The target was mouse RanBP-type and C3HC4-type zinc finger-containing protein 1.

Target sequence: GPLGSPEPVGWQCPGCTFINKPTRPGCEMCCRARPETYQIPASYQPDEEERARLAGEEEALRQYQQ

Starting antibody Fv, numbered sequentially along each chain: VH: QVQLQQPGAELVKPGASVKLSCKASGYTSTFAYIHWVKQRPGRGLEWIGRILIDSGITAYNEKFKSKATLTVDKPSSTAYMALSSLTSADSAVYYCARVDFYGNIQTWYWGQGTTLTVSS VL: QAVVTQESALTTSPGETVTLTCRSSTGAVTEGHWPNWVQEKPDHLFTGLIGGTSKRLPGVPARFSGSLIGDKAALTITGGQTEDEAIYFCALVIGLDNVFGGGTKLTVL

Everything said here about binding was inferred from predicted structures, and neither structures nor outcomes were measured.

We begin with the mutant VH I57Y + VL G32D, whose predicted effect was neutral. In CDR-H2, the isoleucine had rested against the target's E28, and the tyrosine lay against M29 instead. In CDR-L1, the aspartate reached the target's P14 and kept the backbone hydrogen bond to R32, which needs no particular side chain. The starting design remained the reference, the best design so far and the parent of the next mutant.

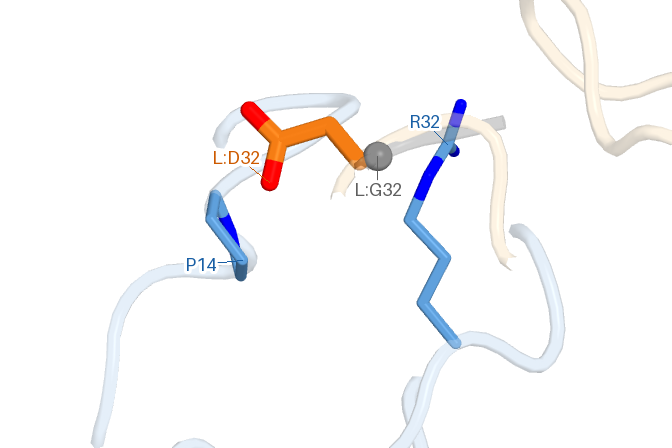
VL G32D near the target's P14 and R32, with the old residue in gray, the new one in orange and the target in blue. Only one of the repeated predictions is pictured each time, with dashes for its possible hydrogen bonds; the text follows the consensus of the predictions, so the two can differ.

For VH Y33F, in CDR-H1, the predicted effect was positive. The tyrosine had hydrogen-bonded to the target backbone at C27 and E28 while touching C31. Phenylalanine, the same ring without the hydroxyl, gave up those bonds and sat against E28 and C31. Perhaps the hydroxyl cost more to accommodate than its bonds repaid. Elsewhere, VH T28 engaged the target's helix at E59 and A60, and VH T107 met Y64. This mutant became the reference.

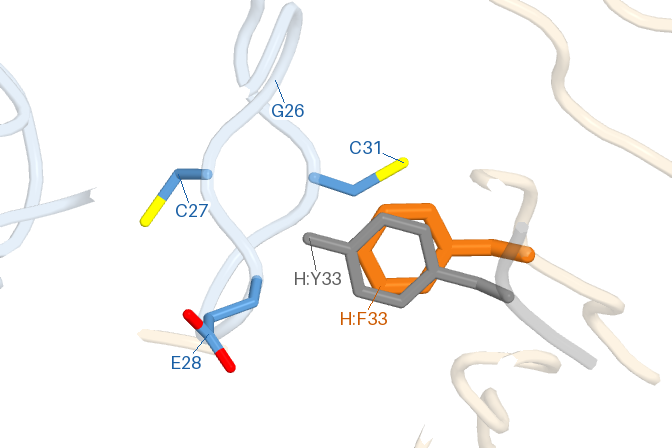
VH Y33F beside the target's G26, C27, E28 and C31.

VH F33I + VH I105A had a strongly negative predicted effect. Isoleucine at 33 still touched the target's C31 but no longer E28, suggesting that a branched side chain could not cover the same surface as a flat ring. In CDR-H3, I105 had only grazed the target's Y64, and alanine made no lasting contact. VH T28 also lost its hold on the helix. Either edit could have contributed, and neither was kept.

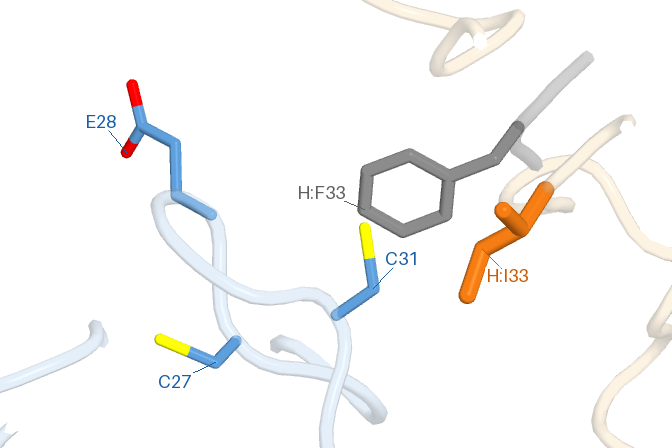
VH F33I with the target's C27, E28 and C31.

With VH T28K, the predicted effect was neutral. This CDR-H1 threonine had hydrogen-bonded to the target backbone at G56 and A60 and nestled against E59 and A60, whereas lysine only brushed A60. Its neighbor VH Y27, however, picked up the target's E59, A60 and Q63, which may have compensated. The reference stood.

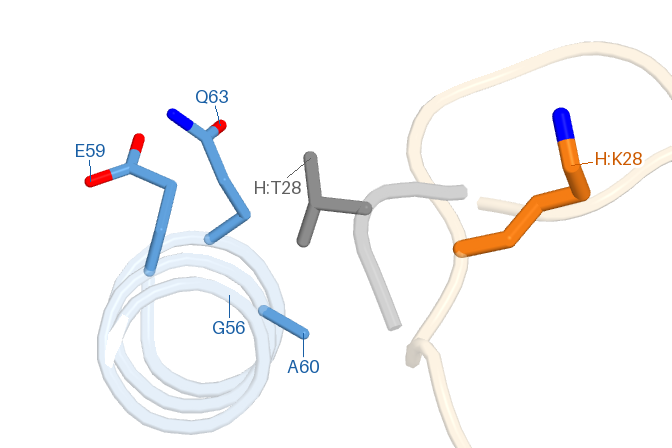
VH T28K by the target's G56, E59, A60 and Q63.

The mutant VH F31H + VL K55M produced a large negative predicted effect. In CDR-H1, F31 had covered the target's R24, P25, G26, E28 and R53. The smaller, more polar histidine added hydrogen bonds to R24 and the G26 backbone but lost E28 and R53. In CDR-L2, uncharged methionine could not maintain the lysine's salt bridge to the target's E36. Lost ring coverage and lost charge pairing were both plausible causes, and the pair was dropped.

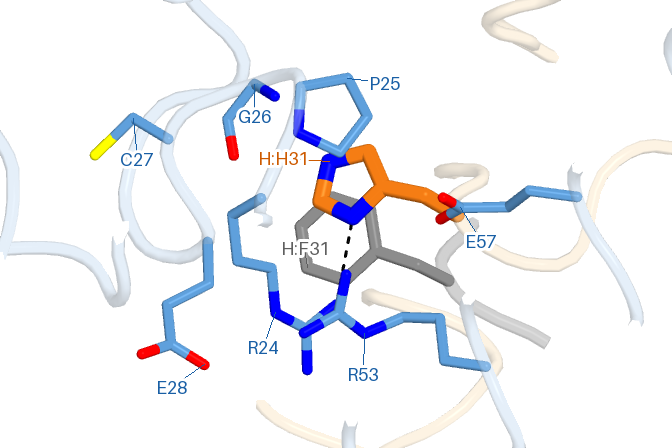
VH F31H among the target's R24, P25, G26, C27, E28, R53 and E57.

Next came VL G95R, in CDR-L3, with a neutral predicted effect. Glycine and arginine both hydrogen-bonded to the target's R32 through their backbone, and the long new side chain found no partner. That probably explains why so drastic an edit mattered so little. The reference was unchanged.

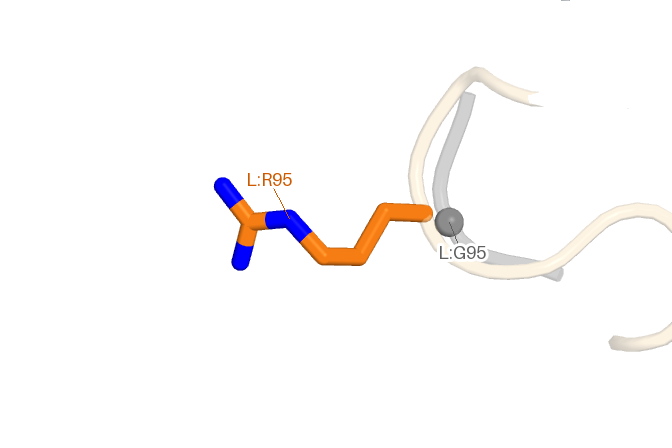
VL G95R, with no target residue near enough to be drawn.

The predicted effect of VH Y109G was negative. This CDR-H3 tyrosine had made only glancing contact with the target's Y64, so its direct contacts hardly explained the result. But with glycine there, VH N104 lost its hydrogen bond to the target's E36, and VH T28 let go of E59 and A60. The ring may have been supporting the loop's shape, and it stayed in the design.

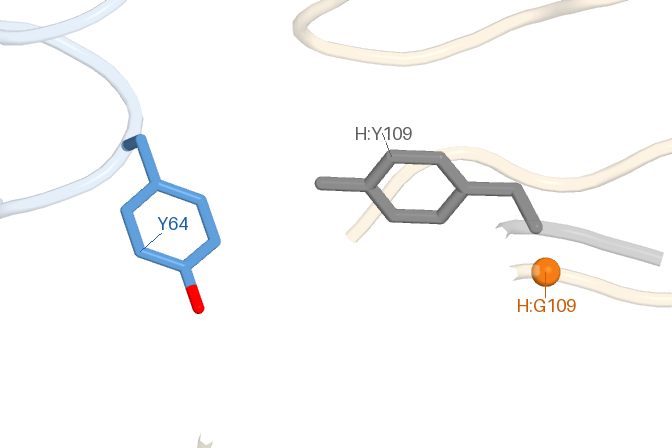
VH Y109G and the target's Y64.

VH F33Y + VH T107Y gave a negative predicted effect. The restored tyrosine at 33 hydrogen-bonded to the target backbone at C27, E28 and M29, but no longer lay against E28. In CDR-H3, the bulky tyrosine at 107 still touched the target's Y64 without the threonine's hydrogen bond, and VH Y102 lost contact with Y64. The result fitted the earlier preference for phenylalanine at 33, though position 107 could have shared the cost. Both edits were set aside.

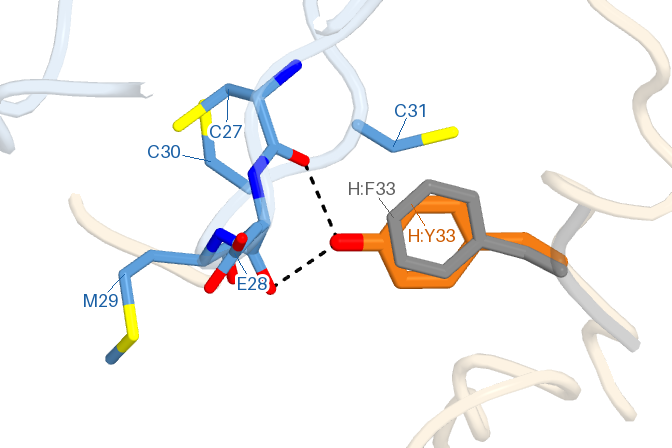
VH F33Y alongside the target's C27, E28, M29, C30 and C31.

For VH T28Y + VH F33Q, the predicted effect was strongly negative. Tyrosine at 28 kept none of the threonine's contacts with the target's helix. Glutamine at 33 touched the target's C31 but, like isoleucine, missed E28, and VH T107 came away from Y64. Since position 28 had tolerated lysine, the missing ring at 33 was a natural suspect, although this mutant could not isolate it. The reference held.

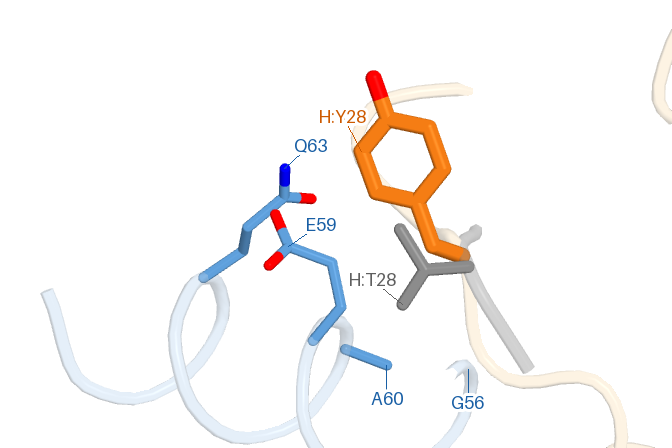
VH T28Y near the target's G56, E59, A60 and Q63.

A large negative predicted effect followed VH R50N + VH T107I. From CDR-H2, the arginine had hydrogen-bonded to the target's M29 backbone and lain against C30. Asparagine, apparently too short to do either, only skimmed C31. Isoleucine at 107 stayed against the target's Y64 but had no hydroxyl to bond with it. Each edit thus removed a polar contact, and neither was carried forward.

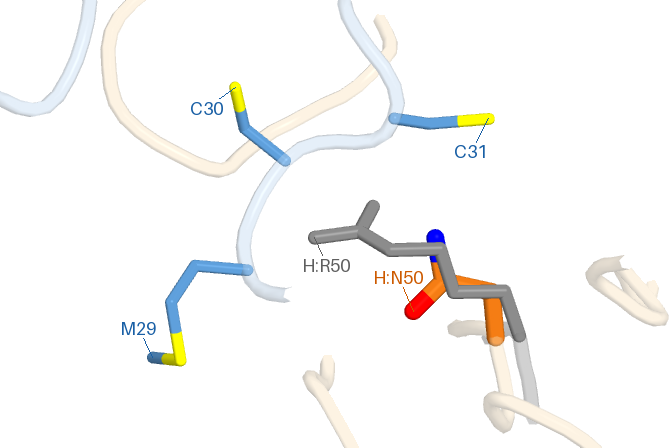
VH R50N facing the target's M29, C30 and C31.

With VH Y102P + VL H33N, the predicted effect was positive. In CDR-H3, the tyrosine had touched the target's A60, L61 and Y64, while proline kept only Y64. In CDR-L1, the histidine's faint contact with the target's R32 disappeared. VH N104 and T107 also lost their hydrogen bonds to E36 and Y64, so the contacts did not explain the gain. Proline restricts the backbone and may have steadied CDR-H3, but the VL edit could also have helped. Both entered the new reference.

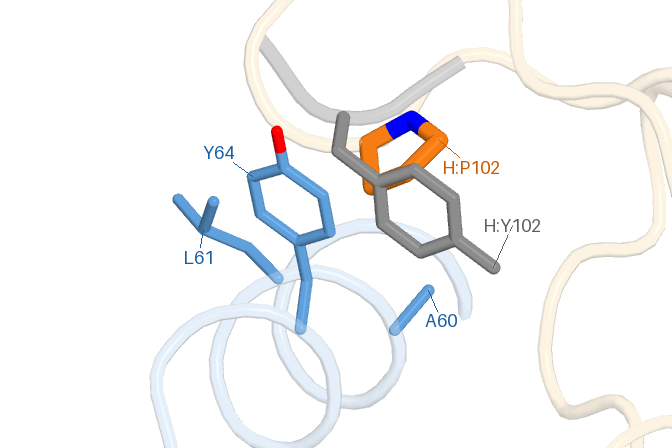
VH Y102P next to the target's A60, L61 and Y64.

The pair VH S29N + VL W34E had a positive predicted effect. In CDR-H1, serine had only brushed the target's helix, and the larger asparagine settled against E57 and A60. In CDR-L1, tryptophan had leaned on the target's R32 and A33; glutamate kept the R32 contact and hydrogen-bonded to the A33 backbone. Its negative charge may also have suited this arginine-rich stretch, though no salt bridge appeared. The credit could not be divided, and this mutant became the reference.

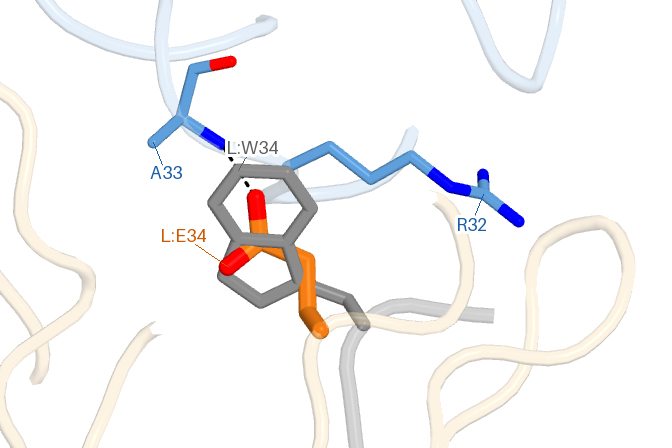
VL W34E beside the target's R32 and A33.

For VH F33Y + VL I94F, the predicted effect was negative. Tyrosine at 33 regained its hydrogen bonds to the target's C27 and E28 backbone, this time keeping the ring's contacts with E28 and C31. In CDR-L3, both isoleucine and phenylalanine merely grazed the target's R32. Meanwhile VH N104 lost a hydrogen bond it had acquired to R34. The hydroxyl again looked unhelpful, although the VL edit could not be excluded. The pair was discarded.

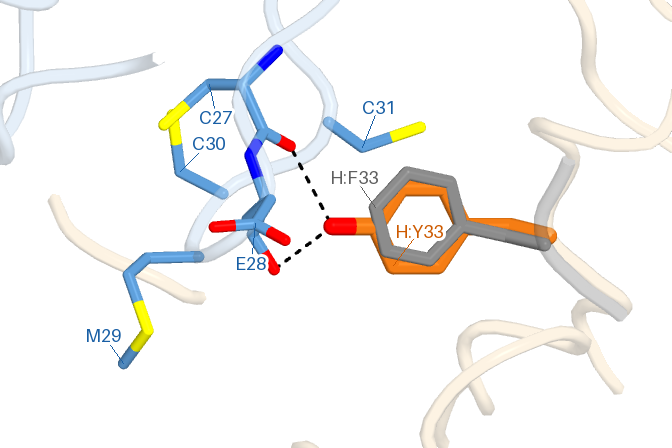
VH F33Y against the target's C27, E28, M29, C30 and C31.

Taken alone, VL I94L was neutral in its predicted effect. Both isomers sat at the margin of the target's R32, so this exchange of similar hydrophobic groups had little to alter, though VL L96 did lose contact with the target's C30. The reference kept its isoleucine.

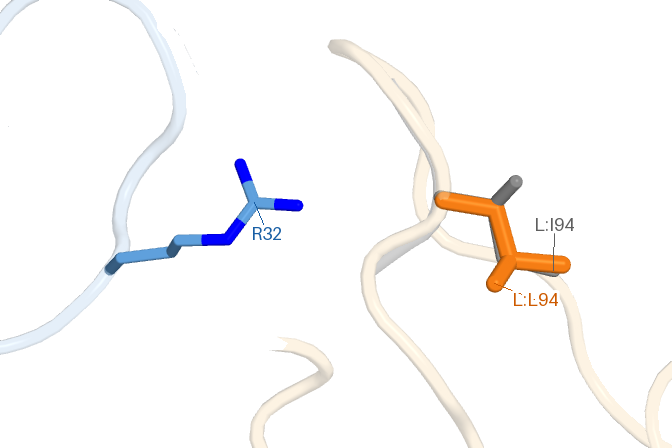
VL I94L near the target's R32.

The predicted effect of VH P102M was negative. In the reference, proline rested against the target's L61 and Y64, while methionine touched A60 and Y64. VH N29 lost the target's A60, VH R50 lost C31, and VH N104 lost its bond to R34. This single edit supported the idea that a compact, rigid residue suited the loop better than a longer one, and proline was retained.

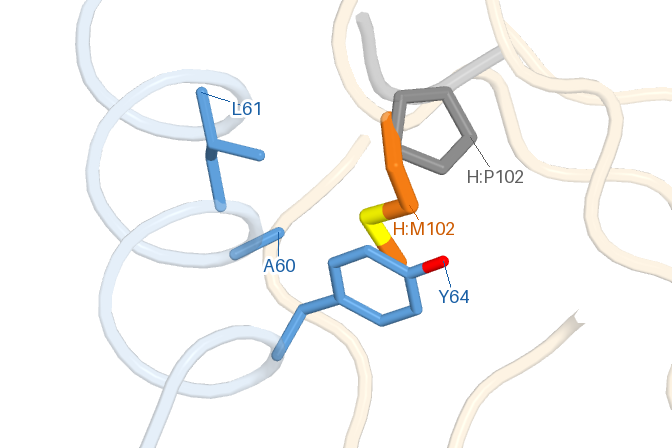
VH P102M with the target's A60, L61 and Y64.

The best design overall therefore carried VH S29N + VH Y33F + VH Y102P + VL H33N + VL W34E. Its predicted advantage over the start was large, and its interface was modelled with confidence.

Final design: VH: QVQLQQPGAELVKPGASVKLSCKASGYTNTFAFIHWVKQRPGRGLEWIGRILIDSGITAYNEKFKSKATLTVDKPSSTAYMALSSLTSADSAVYYCARVDFPGNIQTWYWGQGTTLTVSS VL: QAVVTQESALTTSPGETVTLTCRSSTGAVTEGNEPNWVQEKPDHLFTGLIGGTSKRLPGVPARFSGSLIGDKAALTITGGQTEDEAIYFCALVIGLDNVFGGGTKLTVL

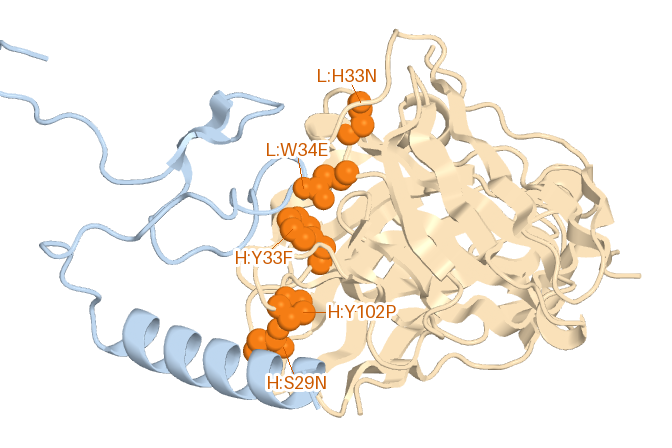
The whole final complex, with the target in pale blue, the binder in pale orange and the side chains that differ from the start as orange spheres.

So what did this target want? Along its loop from R24 to A33, the predictions favored hydrophobic rings: phenylalanine at VH 33 over E28 and C31, flanked by VH F31 and F101. Around them, the best design kept the long VH R50 reaching the M29 backbone, VH D54 paired with R24, and VL K55 paired with E36. The target's R32 was held by the backbone of VL 32, 93 and 95, with glutamate at VL 34 alongside.

On the target's helix, the predictions favored modestly sized residues: proline at VH 102 against L61 and Y64 and, less certainly, asparagine at VH 29 and threonine at VH 107. They argued against a hydroxyl on the VH 33 ring, methionine at VH 102 and glycine at VH 109. On the evidence of paired edits only, they also discouraged removing the ring at VH 33, making VH 31 polar, shortening VH 50 or neutralizing VL 55. Extra hydrogen bonds alone were a poor guide to predicted binding.